The target was the phenylacetic acid degradation protein from Anaerolineae.

Target sequence: MSDTQWPRYEVFKQDTPNKPHEAVGSVHAADAEMALLNARDVFGRRPKAVSMWVAPATAVFSLTAEEMAANPAWHAPAGPAAAPQPFHLFAKTSQRRSMTFVSHVGSVTAVSAVSAVQQAIGAGLAGEAEVFVWWAIPDAAITRSDPDAAASLFDPALDKTYRQQSHYGFVGPRRRKKT

Starting binder sequence: SELERELEREYRRLLSLLKKYGFENEANLYDVKNTYEAFLELLKRSKSERRKRKAVKIYAAIVEGWEIYLKAASQ

Here is the predicted structure of the unmutated complex.
Amino acid sequence: MSDTQWPRYEVFKQDTPNKPHEAVGSVHAADAEMALLNARDVFGRRPKAVSMWVAPATAVFSLTAEEMAANPAWHAPAGPAAAPQPFHLFAKTSQRRSMTFVSHVGSVTAVSAVSAVQQAIGAGLAGEAEVFVWWAIPDAAITRSDPDAAASLFDPALDKTYRQQSHYGFVGPRRRKKT
Amino acid sequence: SELERELEREYRRLLSLLKKYGFENEANLYDVKNTYEAFLELLKRSKSERRKRKAVKIYAAIVEGWEIYLKAASQ
Repeated sequence: MSDTQWPRYEVFKQDTPNKPHEAVGSVHAADAEMALLNARDVFGRRPKAVSMWVAPATAVFSLTAEEMAANPAWHAPAGPAAAPQPFHLFAKTSQRRSMTFVSHVGSVTAVSAVSAVQQAIGAGLAGEAEVFVWWAIPDAAITRSDPDAAASLFDPALDKTYRQQSHYGFVGPRRRKKT
Repeated sequence: SELERELEREYRRLLSLLKKYGFENEANLYDVKNTYEAFLELLKRSKSERRKRKAVKIYAAIVEGWEIYLKAASQ
């Protein structure tokens, strides 16, 4: 089998210690360590990047406001029940293409990505902002940059010093279709 | 509060639906309880009546979604 289709990884960047990680695009790589190296090459020209996360695109659960409206039964996934695990939640609070696609808003412990989104809505992780896109990613699927390159060794759930996301920028299209 | 009582009624209705359709397992009970508690905390913390009413409406939609799913899954 040819190895010409490397996995796609979503890339998240934290520009300063008091800002959340924001989706900035994706890279293709054989594994997560290589995805981080590629991401630094593509996105690391910006000064003040203190942290980068990558996650396989296949680990990203995505739910848009349009999808929720089209299917009111957006409910727990049809999989077997799973043990509770931490999920990181990201939200897009602007429809404008000039804004950041999704930004990290917190984490919850849940049995599924759908449940994590439901809990994030209930917990008000995006504040009072209308959310147009939710992403939920298991913590176990996230590979993080070297802690010495970051301002803090805290996990994201304990990083209470960053402000609620107000920084927006456009990110490139993502491959989300499966047909 | 009135909104909190409405939220609890929806949660109890969901528990009844899980039992009715044979989906009252440990994972589902954990899931629906945590979702309910997240919404309850929002109602207790928020000073905005508009936000609280919206939250209860969203939760009711989540319960309706469960009902649709459970009916389909039980067929």

All structures and effects described here were computed from models of the binding interface, not measured.

The first mutant, F39H+R45D, was predicted to bind far worse than the starting design. On the binder's second helix, F39 had rested against the target's I121 and G122, while R45 had no consistent partner. The mutant could not be placed reliably, perhaps because polar histidine suited that nonpolar patch poorly.

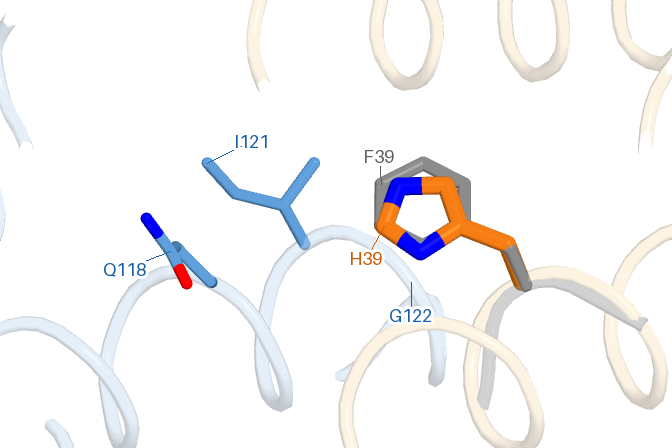
F39H overlaid on the earlier pose near target Q118, I121 and G122, with the old side chain gray, the new one orange and target residues blue. Only one of the repeated predictions is pictured each time, with dashes for its possible hydrogen bonds; a bond that most other predictions lack is treated as absent in the text.

With F39N+G65E, predicted binding was again greatly reduced, and no convincing complex formed. Asparagine removed the ring at binder position 39. Glutamate added bulk and charge on the third helix, where glycine had grazed the target's P72, A73 and H75. Either change could have been responsible.

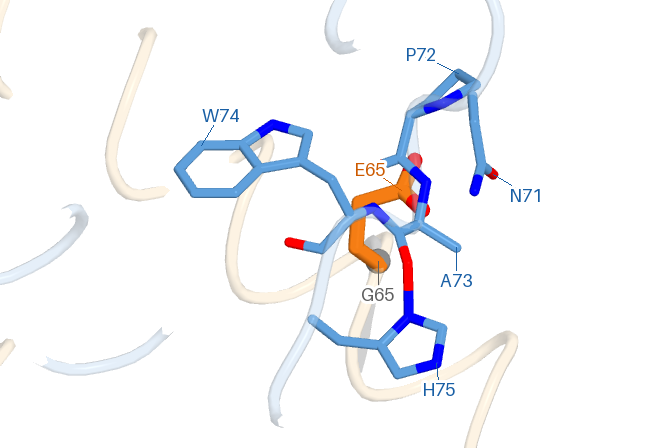
G65E overlaid on the earlier pose, beside target P72, A73 and H75.

Y30W+F39M was expected to be a much weaker binder. The binder's Y30 had lain against the target's P84 and V111. Both replacements stayed hydrophobic, yet the binding mode became uncertain, suggesting that shape mattered at one or both sites.

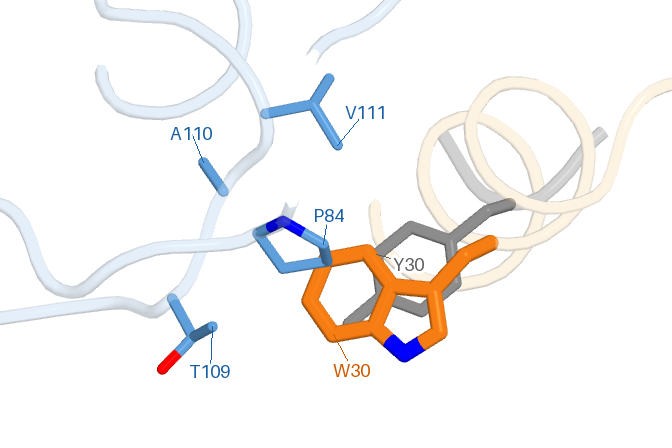
Y30W with target P84, T109 and V111.

Y30K+L42V was predicted to be highly damaging. Valine kept leucine's contact with the target's G122, but lysine lost the tyrosine's hold on P84 and V111. The binder's Y69 picked up target G79, evidently without compensating.

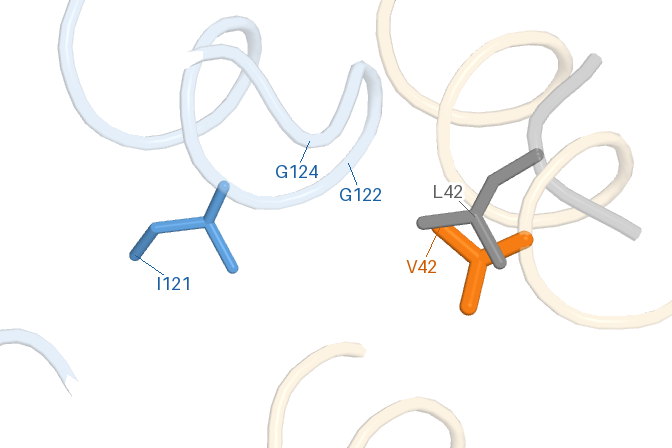
L42V with target I121, G122 and G124.

D31L+A38K+L42K+I62L was predicted to bind far worse, with no dependable placement. Leucine could not reproduce the hydrogen bond from binder D31 to target S115, and I62L reshaped a contact with target Q118. The lysines put long, charged chains where A38 and L42 had fitted against the target's G122, probably a poor match.

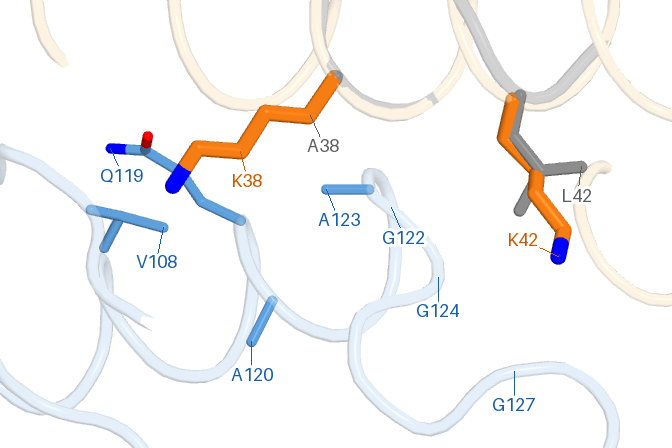
A38K and L42K overlaid on the earlier pose, near target Q119, G122 and A123.

Predicted binding also fell steeply for D31E+L42A+R51A+G65A, whose position on the target was unresolved. The substitutions lengthened the acid that bonded to target S115, trimmed the leucine on G122, removed the arginine that bonded to the G127 backbone and added a methyl group near H75. Their effects could not be separated.

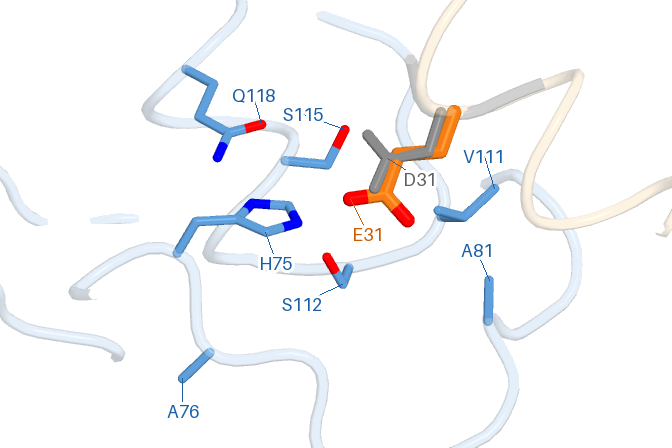
D31E with target V111, S115 and Q118.

D31E+T35I+R51I+A60K was expected to be a far weaker binder and likewise yielded no trustworthy complex. The binder's A60 had no regular contact, but T35 had touched target Q118, and the polar groups facing target S115 and G127 were again altered. The starting design remained the incumbent.

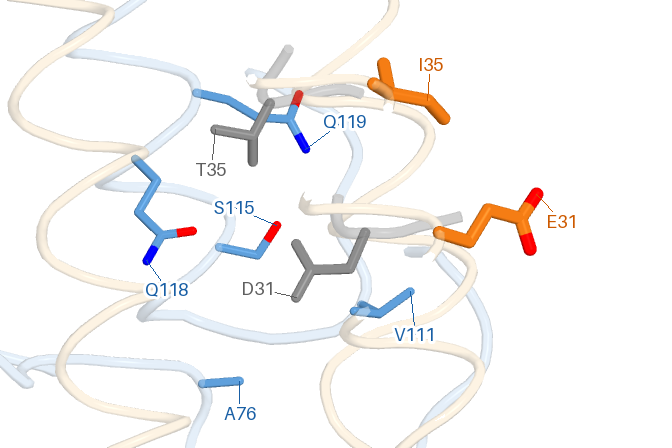
D31E and T35I overlaid on the earlier pose, near target V111, S115 and Q118.

N28Y+L70M was predicted to bind better and became the incumbent. Where the binder's N28 had made no lasting contact, tyrosine reached the target's loop at A81, packing against it and hydrogen-bonding to its backbone. Binder D31 gained a bond to the V111 backbone, and Y30 traded target V111 for T109. Position 70 stayed out of contact, so the new ring was the likelier contributor.

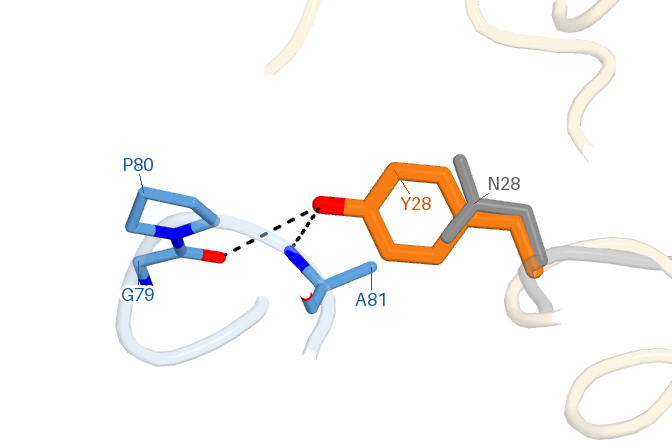
N28Y with target G79, P80 and A81, the old binder overlaid on the new pose.

For S16A+Y30T+A61H+I68R, predicted binding was improved, and all four substitutions were carried forward. The contacts explained little of this. None of the new residues engaged the target consistently, and the binder lost packing from position 30 to target P84 and T109 and from position 61 to H75. The visible gain was that binder Y28 now reached target V111.

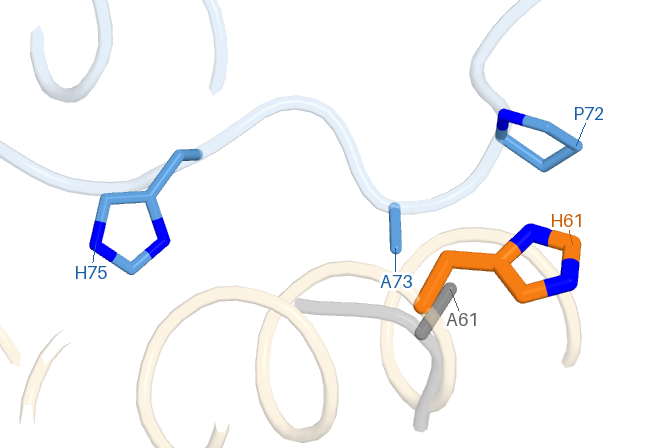
A61H with target P72, A73 and H75.

Y28W+T30Y was predicted to be advantageous and took over as the incumbent. Tryptophan gave up tyrosine's hydrogen bonds to the backbone of target G79 and A81 but spread across P77, P80, A81 and V111. The restored Y30 again covered target P84 and T109. Binder A38 and I58 picked up target Q119 and W74, respectively, while F39 lost I121. Broad rings plausibly suited this proline-rich surface, though neither substitution was tested alone.

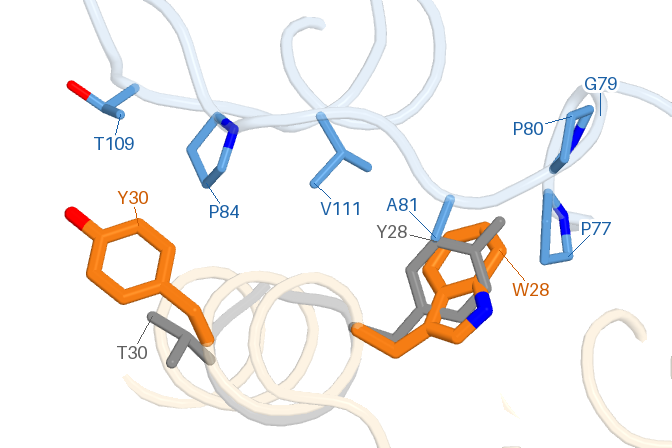
Y28W and T30Y with target P77, P80, A81, P84, T109 and V111.

A27E+W28F+F39H+Y69K was predicted to bind far worse than the new incumbent and found no reliable orientation. It put a charge near target A81, shrank the ring at binder position 28 and made position 39 more polar. It also removed Y69, which by then lay on target P77 and bonded to the G79 backbone.

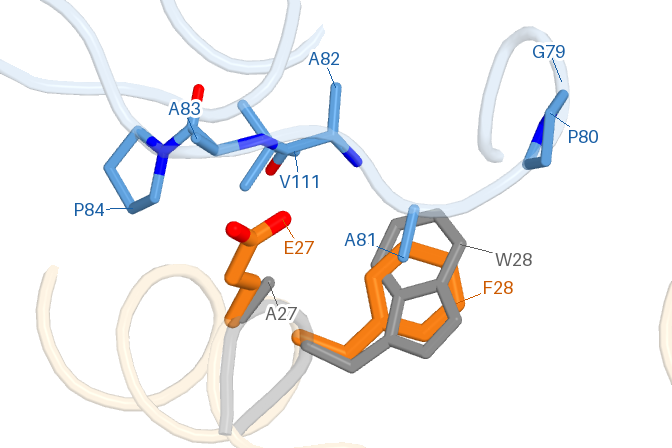
W28F and A27E overlaid on the earlier pose, near target P80, A81, P84 and V111.

A much weaker binder was expected from N34H+F39Q+L42I+R51H. The binder's N34 had only skimmed the target, but F39 and L42 had both sat on target G122, and histidine may have been too short to replace arginine at G127. As with every replacement of F39, the complex could not be modelled with confidence.

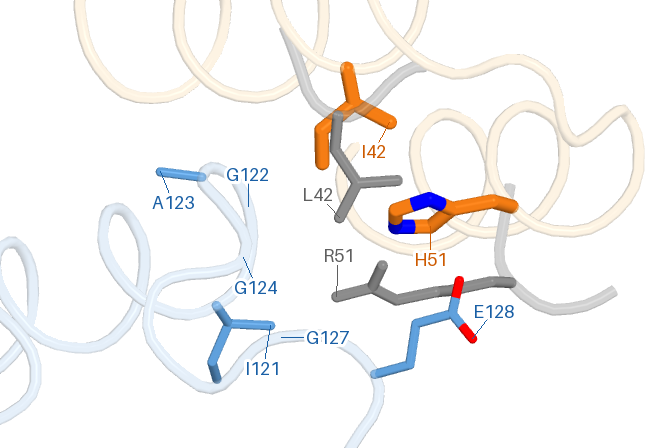
R51H and L42I with target G122, G127 and E128.

W28N+T35I+L42F+H61A was predicted to be damaging. Asparagine abandoned the tryptophan's whole patch on the target. F42 merely brushed target G122, and A61 only grazed H75, against which the incumbent's histidine now packed. Although I35 engaged target Q118, binder D31 and Y69 lost their bonds to the target backbone, and I58 left W74.

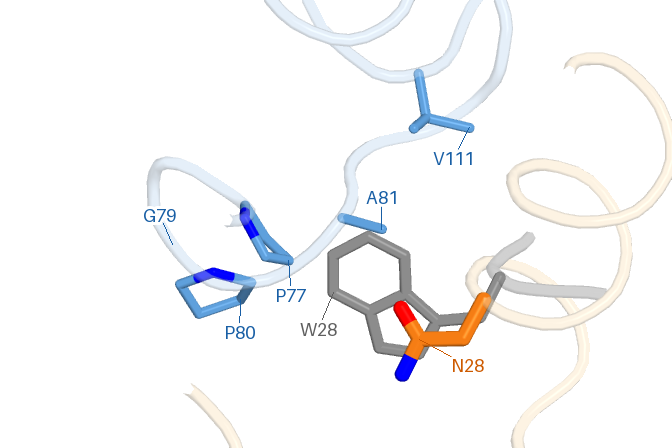
W28N with target P77, P80, A81 and V111.

Predicted binding dropped sharply with N25D+G65D. Both aspartates actually made closer contact, binder D25 from a loop onto target A81, and D65 onto H75. Confining charged groups without hydrogen-bonding partners may have cost more than the packing returned.

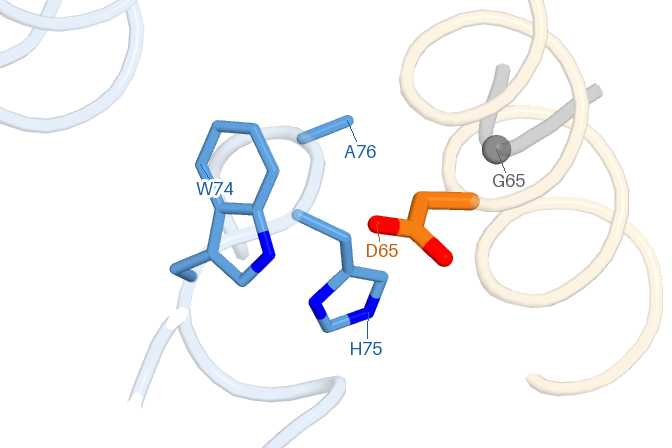
G65D with target W74, H75 and A76.

A38Q+R51I+I58V+R68K was predicted to bind much worse. Binder Q38 kept alanine's contacts and bonded to target Q119, as did D31, while F39 regained I121. However, I51 lost the hydrogen bond to target G127, the shorter V58 no longer reached W74, and K68 lost a faint contact with P72. These losses may have outweighed the gains.

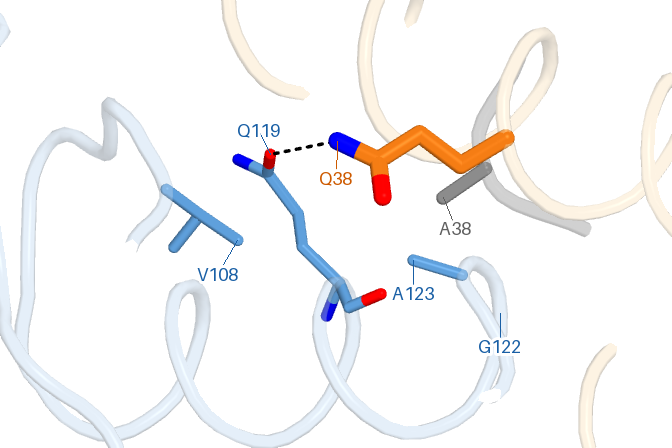
A38Q with target Q119, G122 and A123.

G65R+R68Y was expected to be a far weaker binder. Arginine pressed against the target's P72, H75 and A76, Y68 found no partner, and binder I58 lost target W74. A side chain at position 65 may have kept the third helix from seating closely, which would fit the earlier results there.

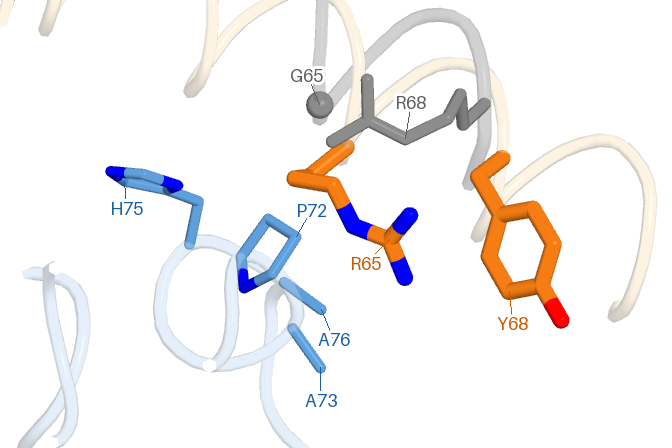
G65R and R68Y with target P72, H75 and A76.

For N34S+R68I, predicted binding was greatly reduced. Both binder positions touched the target only lightly before and after, so their own contacts did not explain the size of the effect. Elsewhere, binder D31 lost its bond to the V111 backbone and I58 lost target W74, although F39 regained I121.

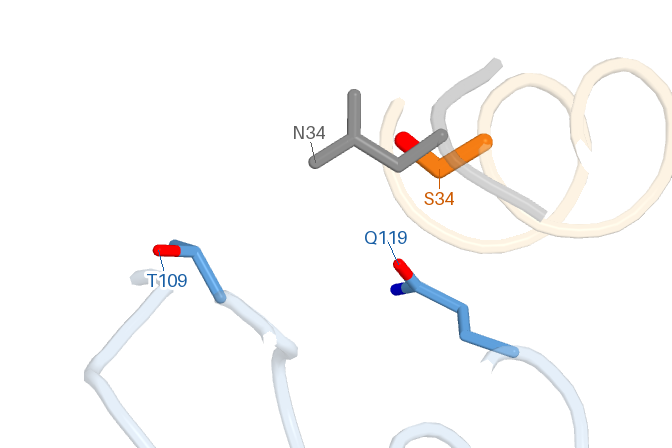
N34S with target T109 and Q119.

T35Q+R51Y+H61S+W66F was predicted to bind worse. Binder Y51, S61 and F66 preserved their predecessors' contacts with target G127 and E128, H75, and P77, respectively. Q35 and D31 added hydrogen bonds to target Q118 and Q119. Yet A38 came away from target Q119 and I58 from W74, so the new bonds may not have repaid the lost packing.

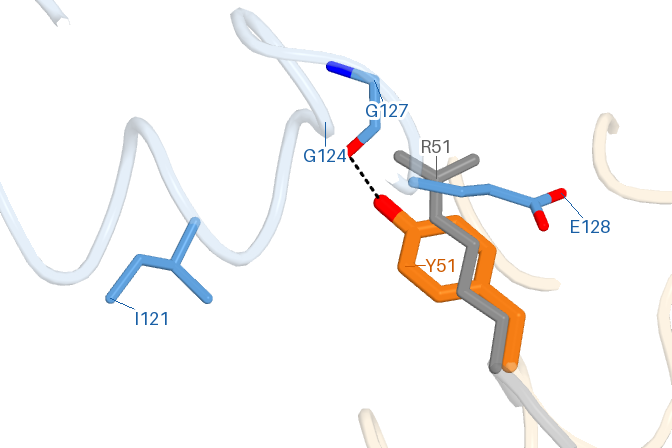
R51Y with target G127 and E128.

The best design overall was therefore the incumbent produced by Y28W+T30Y. It differed from the start by S16A+N28W+A61H+I68R+L70M, had a confidently modelled interface and was predicted to bind far better.

Final binder sequence: SELERELEREYRRLLALLKKYGFENEAWLYDVKNTYEAFLELLKRSKSERRKRKAVKIYAHIVEGWERYMKAASQ

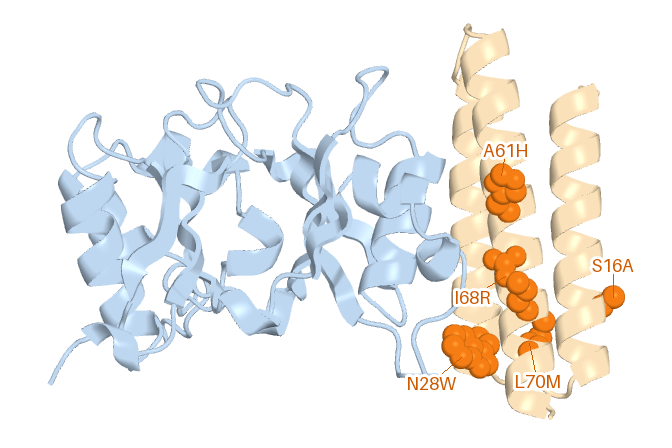
The final complex, with the target pale blue, the binder pale orange and side chains differing from the start as orange spheres.

For this target, the predictions favored aromatic rings against its proline-rich surface: binder W28 over P77, P80, A81 and V111, Y30 on P84 and T109, and W66 and Y69 on P77, with Y69 also bonding to the G79 backbone. Opposite the target's G122, they favored a small A38 alongside hydrophobic F39 and L42. The binder's D31 supplied a short acid that bonded to target S115 and the V111 backbone, and R51 a long donor that reached the G127 backbone. Binder I58, H61 and I62 provided packing against the target's W74, H75 and Q118.

Because substitutions always came in groups, individual preferences remained inferences. The predictions argued against replacing binder F39 or D31, adding a side chain at G65, shrinking W28 or loosening the contact between I58 and target W74. Extra hydrogen bonds to target Q118 or Q119 did not improve predicted binding in mutants that lost that packing.